Biochemist: What is the target, and where does the antibody sit?

Structural biologist: It is a RiboL-PSP-HEPN domain-containing protein, or perhaps one domain of it, from an unclassified Bacteroides. The site is a helical surface mixing acidic and hydrophobic side chains. All binding outcomes and structures here come from computation, and none is a measurement.

Biochemist: The target sequence is: MASKKELKDDINFVTYDLISECFTFKTLHPEKQKAADKTIAEIVKLRNDMIHRVNNPTDKEDAKKLKSHFNKIKADLGKLVKLVEELGKDG

The starting antibody Fv is: VH: QVQLVQSGGGVVQPRRSLRLSCAASGFTLSLFRMHWVRQAPGKGLEWVAVISHTGIRTYYADSVKGRFTVSRDNSKNTLYLQMNSLRAEDTSVYYCARDPGYYDWSTGEYKPSATWGQGTLVTVSS VL: QPVLTQPPSASGSPGQRVTISCSGSSSIIESYDVNWYQQLPGTAPKLLIYSYSKRPSGVPDRFSGSKSGTSASLAISGLQSEDEAVYYCAAVDPILRSYIVFGGGTKLTVL

Backbone model:
């Protein structure tokens, strides 16, 4: 119960930080505004997916599969960071 | 186990430069904002800098702004502090630290970062 | 720029209760997440209290934290000689997430 709320809070916190980085990037590189906006939209989509998956685990009956479910969500947070890193590699 | 191991300190003359390193193990550095904090001998803790997950956003204390640069290499799990134009008042033990909280997947609890590096001494003297 | 104020020193005898205050503007204390750190001589700071009153695993329950309006407080009950250290309050702006603000530290002497 409390762990699901805390995981959702962490997802939202990391997502907010990354969106803020994208806005900073737009300020520094106005010519890349469309790419930054596309990255923000993808972050929002992935955040919504992760929140849904926290609320709706698919394998509640198997403790190993349940642990794997939440570990996959954690790995997907790392993918969000990589999306923003990739934004900076356009050169 | 979660660990931050620092290196790069030493004795240096004024107006010279040093680079401090802080290597992370047992966790993925990119998931955390990272801080530098320093402590002059016999004095209190002074925040120095923070860097965002990707390094795009950085913020500095006024005392070091324009002279110090925080950076990170997430592929090497390593945080850096470049210190230029060093002054006697920069003499301190420098600590790297994780931003205050993380999710502990093994316990399912949101926990504070208890992780500080061991500290590295920088002495600036003529 | 935010400022957190702590008394520079405090003292108590073994077994007593001591309280260390941390004052700021109401917007600082009400808006920020407040942590307490213990620093033993020659060591890195150690987290004692997070989010005003929560204890990390491994911290004895004789350490407690609280918050009211413009103040945060650390209380140490059952005072022991190994509690002699410097104690820092610290605030992190949860919205900007741009810096840690440290109090000046309180040197606790165990008599």
């Amino acid at each position: 119960m409390a762990s699901k709320k805390e995981l959702k809070d962490d997802i939202n916190f990391v997502t907010y930080d990354l969106i803020s980085e994208c806005f900073t990037f737009k300020t520094l590189h106005p010519e890349k505004q469309k790419a930054a906006d596309k990255t923000i939209a993808e972050i929002v989509k992935l955040r919504n997916d992760m929140i849904h998956r926290v609320n709706n685990p698919t394998d509640k009956e198997d403790a190993k599969k349940l642990k794997s479910h939440f570990n996959k969500i954690k790995a997907d947070l790392g993918k969000l960071v990589k999306l923003v890193e990739e934004l900076g590699k356009d050169g | 186990q979660v660990q931050l191991v620092q290196s790069g300190g030493g004795v240096v003359q004024p107006r010279r430069s040093l680079r401090l390193s802080c290597a992370a193990s047992g966790f993925t550095l990119s998931l955390f904002r990272m801080h530098w904090v320093r402590q002059a001998p016999g004095k209190g803790l002074e925040w120095v800098a923070v860097i965002s997950h990707t390094g795009i956003r950085t913020y500095y204390a006024d005392s070091v702004k324009g002279r110090f640069t925080v950076s990170r290499d997430n592929s090497k799990n390593t945080l850096y502090l470049q210190m230029n134009s060093l002054r006697a008042e920069d003499t301190s033990v420098y600590y790297c630290a994780r931003d205050p909280g993380y999710y502990d997947w093994s316990t399912g609890e949101y926990k504070p970062s208890a992780t500080w590096g061991q500290g590295t001494l920088v002495t600036v003297s003529s | 720029q935010p400022v957190l104020t702590q008394p520079p020193s405090a003292s108590g005898s073994p077994g007593q209760r001591v309280t260390i205050s941390c004052s700021g503007s109401s917007s600082i204390i009400e808006s920020y997440d407040v942590n307490w750190y213990q620093q033993l001589p020659g060591t890195a700071p150690k987290l004692l209290i997070y989010s005003y009153s929560k204890r990390p695993s491994g911290v004895p329950d004789r350490f407690s934290g609280s918050k009211s309006g413009t103040s945060a407080s650390l209380a140490i009950s059952g005072l022991q000689s190994e509690d002699e250290a410097v104690y820092y309050c610290a605030a992190v702006d949860p919205i900007l997430r741009s810096y840690i603000v440290f109090g000046g530290g309180t040197k606790l002497t165990v008599l």

I number each chain sequentially, with HC for heavy and LC for light. What does HC I56E/Y103S/G108L do?

Structural biologist: Predicted binding is reduced. HC Ile56 lay against target Glu21, Thr24 and Phe25, HC Tyr103 against Asp10, and HC Gly108 grazed Glu6. No reliable pose remains. Glutamate beside Glu21 may be repelled, but the replacements cannot be judged separately.

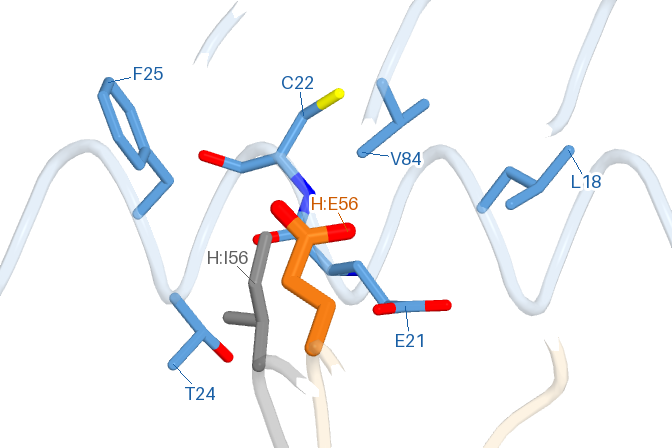
HC I56E overlaid on the parent's pose near target Glu21, Thr24 and Phe25, with the old side chain gray, the new orange and target residues blue. In every panel, a dashed line is a polar contact in that particular model; a bond that most other predictions lack is treated as absent in the text.

Biochemist: And HC R57Y?

Structural biologist: It is predicted to weaken binding greatly. HC Arg57, in CDR-H2, hydrogen-bonded to target Ser20 and touched Glu21 and Thr24. Tyrosine yields no dependable pose, perhaps because this arrangement needs a flexible, positive side chain near Glu21.

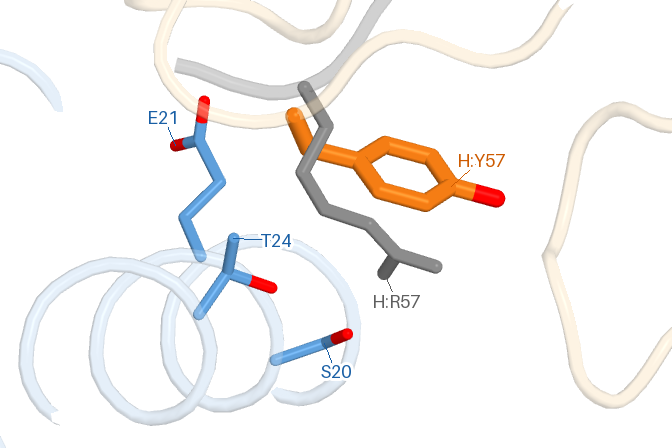
HC R57Y with target Ser20, Glu21 and Thr24.

Biochemist: What about HC F32Y, in CDR-H1?

Structural biologist: Predicted binding is improved, making this the parent, the design that further replacements build on. Neither ring contacts the target steadily, so the effect seems indirect. The pose shifts: HC Arg57 hydrogen-bonds to target Thr24, HC Tyr102 meets Phe13 and HC Asp104 forms a salt bridge with Lys5, while HC Trp105 leaves Leu7 and Lys74.

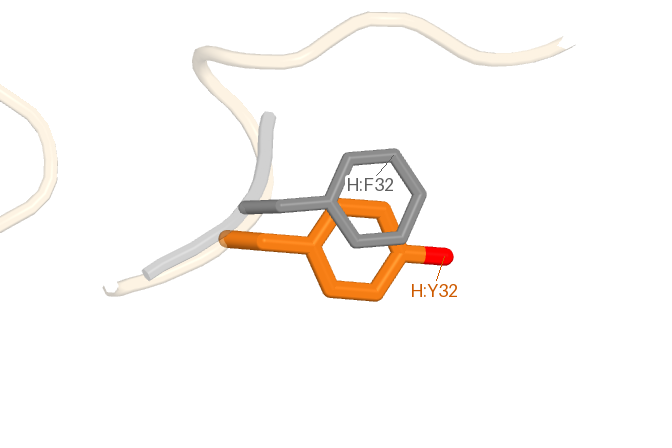
HC F32Y, with no target residue close enough to draw.

Biochemist: How does HC H53Q fare?

Structural biologist: Predicted binding is sharply reduced. HC His53 hydrogen-bonded to target Asp17, packed against it and Leu18, and bonded through its backbone to Glu21. Glutamine cannot be placed with confidence; it may not reproduce the ring's fit in this parent.

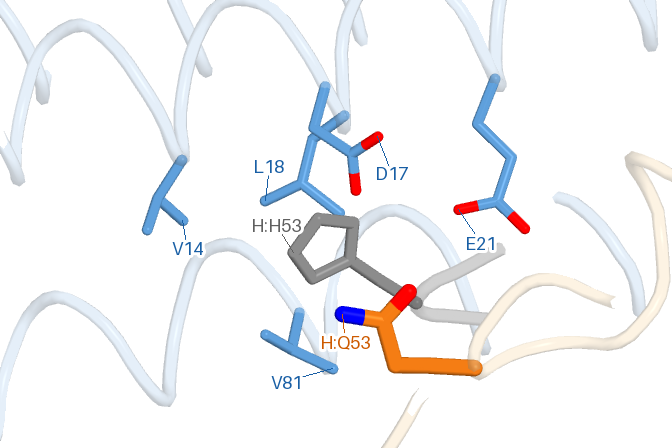
HC H53Q with target Asp17, Leu18 and Glu21.

Biochemist: And HC G101Y, in CDR-H3?

Structural biologist: This is predicted to weaken binding. Neither residue holds a target contact, but the pose moves. HC Arg57 loses its hydrogen bond to target Thr24, and salt bridges break from HC Asp104 to Lys5 and HC Lys111 to Asp9. The loop may need glycine's flexibility.

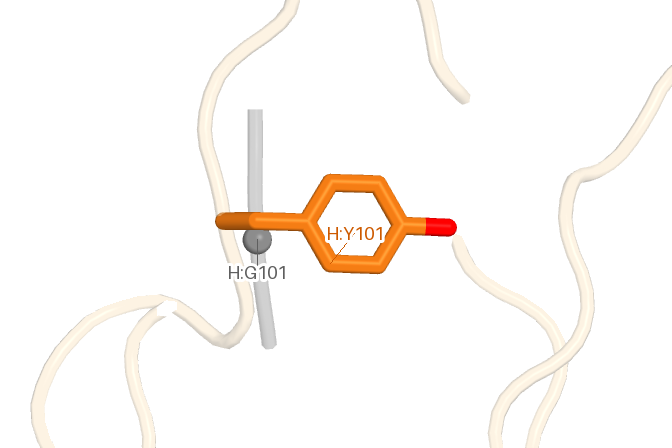
HC G101Y, with no target residue within drawing range.

Biochemist: What happens with HC R57F?

Structural biologist: Predicted binding is greatly reduced, with no trustworthy pose. HC Arg57 rested on target Ser20 and Thr24, hydrogen-bonding to the latter, which a phenyl ring cannot do.

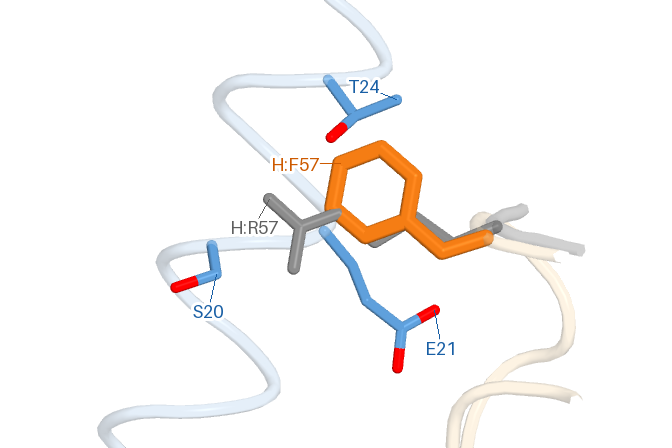
HC R57F overlaid on the parent's pose, with target Ser20, Glu21 and Thr24.

Biochemist: And HC I56R?

Structural biologist: It is predicted to weaken binding severely. HC Ile56 packed against target Thr24, and arginine leaves the pose uncertain. Nearby Phe25 and Val84 probably suit a compact hydrophobic group better than a long, charged one.

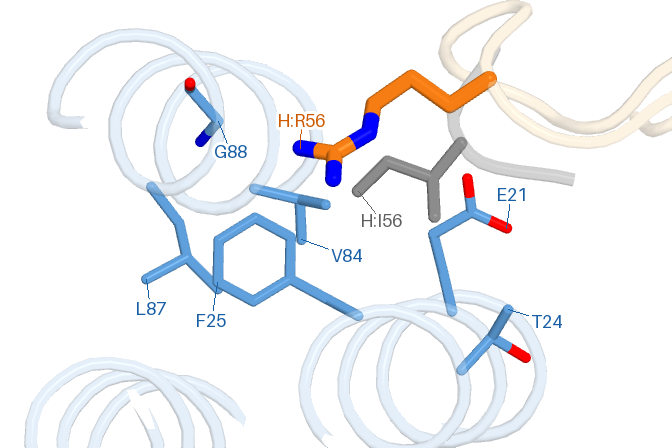
HC I56R with target Glu21, Thr24, Phe25 and Val84.

Biochemist: What does HC P112S do?

Structural biologist: Predicted binding is improved, and this becomes the parent. Neither residue engages the target steadily; removing proline may relax CDR-H3. HC His53 gains contact with target Val14, while the salt bridges to Lys5 and Asp9 disappear, so those seem dispensable.

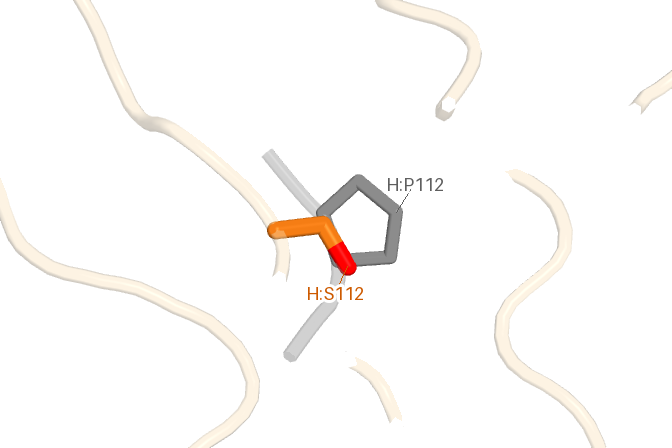
HC P112S, with no target residue near enough to show.

Biochemist: What about HC H53Q/R57Y with LC S98L?

Structural biologist: The combination is predicted to strengthen binding and becomes the parent. In a shifted pose, HC Gln53 gives up histidine's packing on target Val14 and Leu18, hydrogen-bonds to the Asp17 backbone and keeps the backbone bond to Glu21. HC Tyr57 trades arginine's hydrogen bond to Thr24 for packing across Glu21, Thr24, Phe25 and Leu28. LC Leu98 reaches Thr24 and Leu28, where serine had no lasting contact.

Elsewhere, HC Arg33 hydrogen-bonds to target Ser20, HC Ile56 moves from Thr24 to Phe25 and Val84, and HC Leu31 leaves Leu77. Each HC replacement alone hurt predicted binding in an earlier parent, so context matters. Tyrosine and leucine may cover the hydrophobic patch cooperatively.

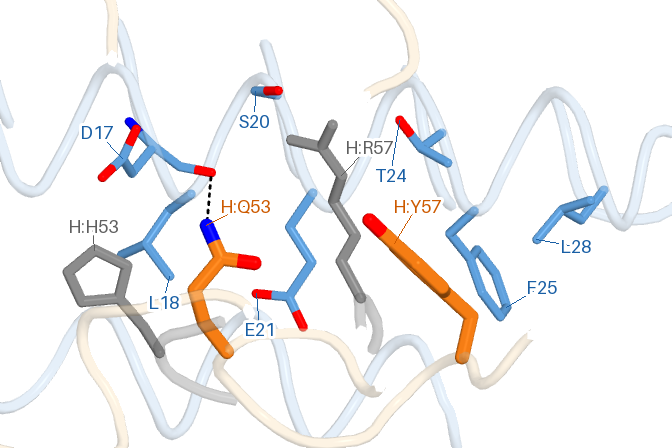
HC H53Q/R57Y with target Asp17, Glu21, Thr24, Phe25 and Leu28.

Biochemist: And HC Y103F?

Structural biologist: Predicted binding is essentially unchanged, so the parent stays. HC Tyr103 lay against target Tyr16, whereas phenylalanine only brushes Phe13. The hydroxyl appears to add little.

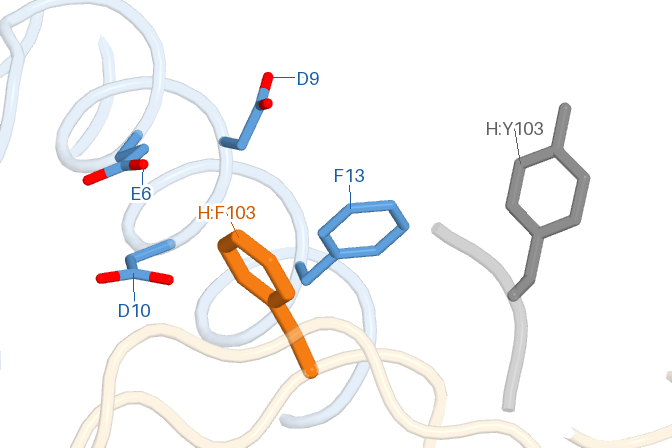
HC Y103F, with the parent overlaid on the new pose, near target Asp9, Asp10 and Phe13.

Biochemist: How about HC Q53Y/I56N/W105L?

Structural biologist: Predicted binding is heavily reduced, and no convincing pose emerges. HC Gln53 bonded to target Asp17 and Glu21, and HC Ile56 packed on Glu21, Phe25, Val84 and Gly88. HC Trp105 covered Asn12 and Tyr16, hydrogen-bonding to the Asn12 backbone. Added bulk at 53, polarity at 56 or the lost indole could each contribute.

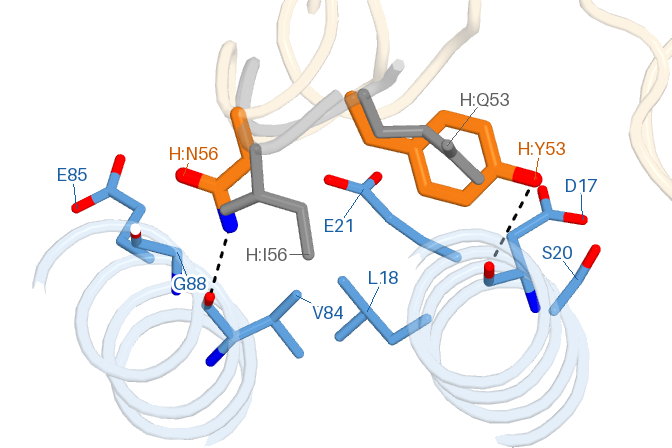
HC Q53Y/I56N with target Asp17, Glu21, Val84 and Gly88.

Biochemist: And HC Y102L/Y103N with LC L98I?

Structural biologist: These are predicted to weaken binding greatly. HC Tyr102 touched target Phe13, HC Tyr103 touched Tyr16, and LC Leu98 touched Thr24 and Leu28; none of their successors keeps a stable contact. As the pose shifts, HC Tyr57 loses Glu21 and Phe25, and HC Tyr59 loses Leu28. Losing the rings or altering leucine's branching could be responsible.

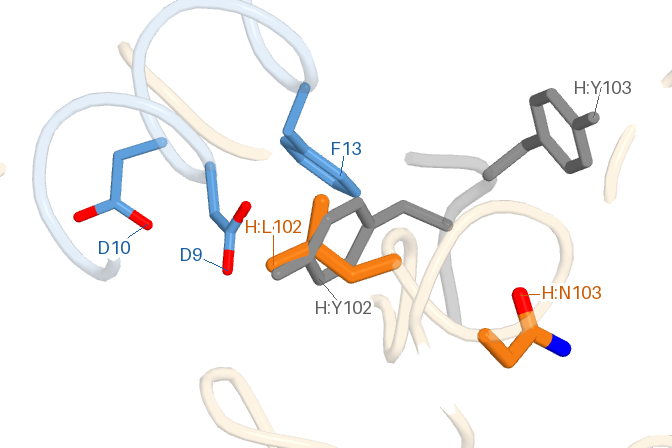
HC Y102L/Y103N, with the parent overlaid on the new pose, near target Asp9, Asp10 and Phe13.

Biochemist: What does HC Y102H do?

Structural biologist: It leaves predicted binding about unchanged and is not kept. Histidine preserves tyrosine's packing on target Phe13 and adds a hydrogen bond to Asp17, which may merely repay the cost of displacing water.

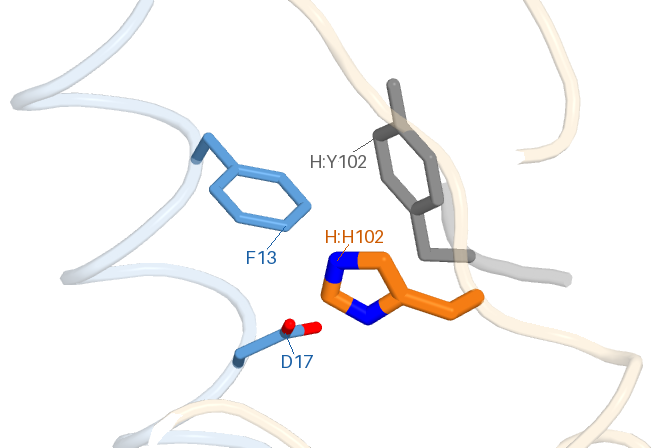
HC Y102H with target Phe13 and Asp17.

Biochemist: And HC S52Y/G55Y/W105Y?

Structural biologist: Predicted binding is drastically reduced, without a credible pose. HC Ser52 hydrogen-bonded to target Glu21, HC Gly55 skimmed it, and HC Trp105 held Asn12 and Tyr16. Tyrosines could crowd the CDR-H2 turn, though the lost tryptophan may also matter.

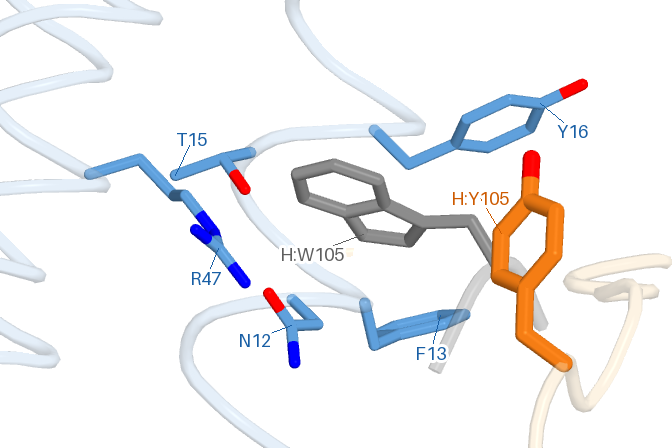
HC W105Y overlaid on the parent's pose, with target Asn12, Phe13 and Tyr16.

Biochemist: What about HC Y103I?

Structural biologist: Predicted binding is practically unchanged, and the parent stands. Isoleucine drops tyrosine's contact with target Tyr16, suggesting that this ring carries little of the interface.

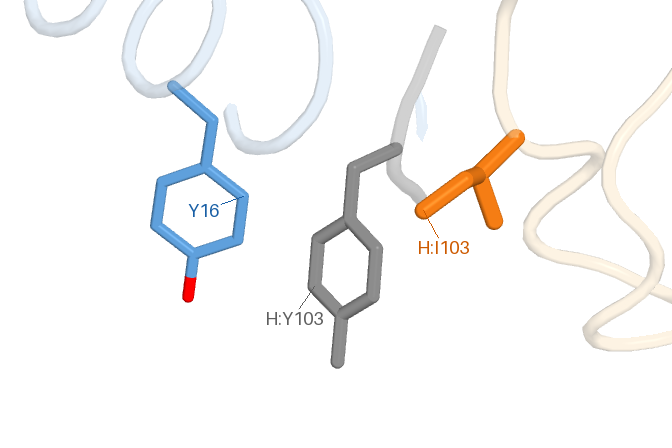
HC Y103I with target Tyr16.

Biochemist: And HC Y57R?

Structural biologist: The reversal is predicted to weaken binding greatly. HC Tyr57 spanned target Glu21, Thr24, Phe25 and Leu28, and arginine gives no settled pose. Arginine suited the earlier arrangement, but this one apparently depends on the ring.

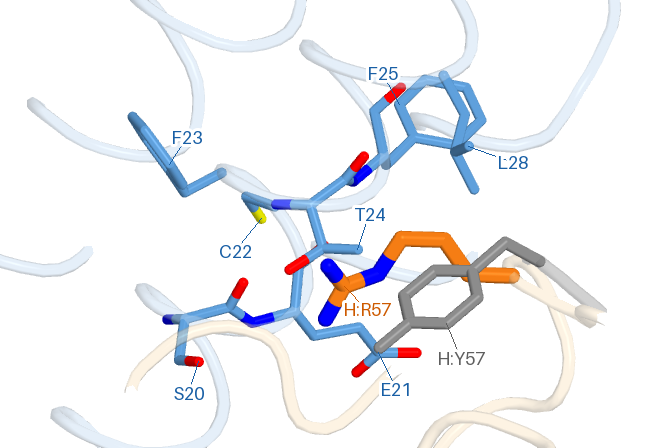
HC Y57R overlaid on the parent's pose, with target Glu21, Thr24, Phe25 and Leu28.

Biochemist: Which design is best overall?

Structural biologist: The one carrying HC F32Y/H53Q/R57Y/P112S and LC S98L. Its predicted binding is greatly improved over the start, with moderate confidence in the interface.

Its sequence is: VH: QVQLVQSGGGVVQPRRSLRLSCAASGFTLSLYRMHWVRQAPGKGLEWVAVISQTGIYTYYADSVKGRFTVSRDNSKNTLYLQMNSLRAEDTSVYYCARDPGYYDWSTGEYKSSATWGQGTLVTVSS VL: QPVLTQPPSASGSPGQRVTISCSGSSSIIESYDVNWYQQLPGTAPKLLIYSYSKRPSGVPDRFSGSKSGTSASLAISGLQSEDEAVYYCAAVDPILRLYIVFGGGTKLTVL

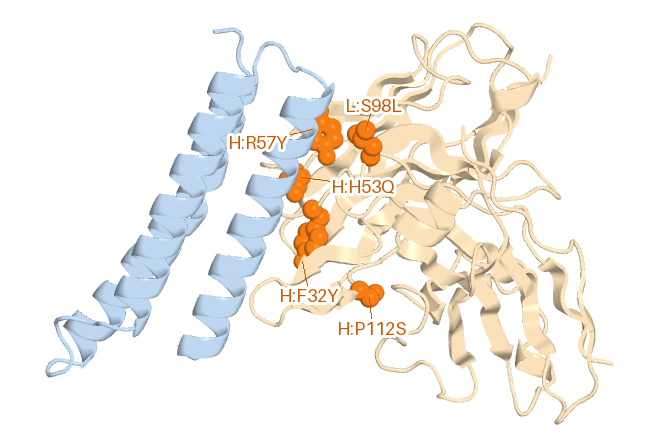
The final complex, with the target pale blue, the binder pale orange and side chains that differ from the start as orange spheres.

Biochemist: So what does this target want from a binder?

Structural biologist: The predictions favor polar partners along its central helix: HC Ser52, Gln53 and Thr54 hydrogen-bonding around target Glu21, and HC Arg33 at Ser20. Alongside, they favor hydrophobic cover, with HC Ile56 on Phe25 and Val84, HC Tyr57 on Phe25 and Leu28, and LC Leu98 and HC Tyr59 on Leu28. LC Ile95 and Leu96 extend it to Phe23, and HC Trp105 covers Asn12 and Tyr16, though their individual contributions are untested.

HC 102 accepts tyrosine or histidine against target Phe13, and HC 103 tolerates phenylalanine or isoleucine. Away from the contacts, HC Tyr32 and Ser112 are preferred. The predictions argue against charge at HC 56, bulk at HC 101 and probably crowding at HC 52 and 55. They also caution against choosing HC 53 or 57 without considering their neighbors.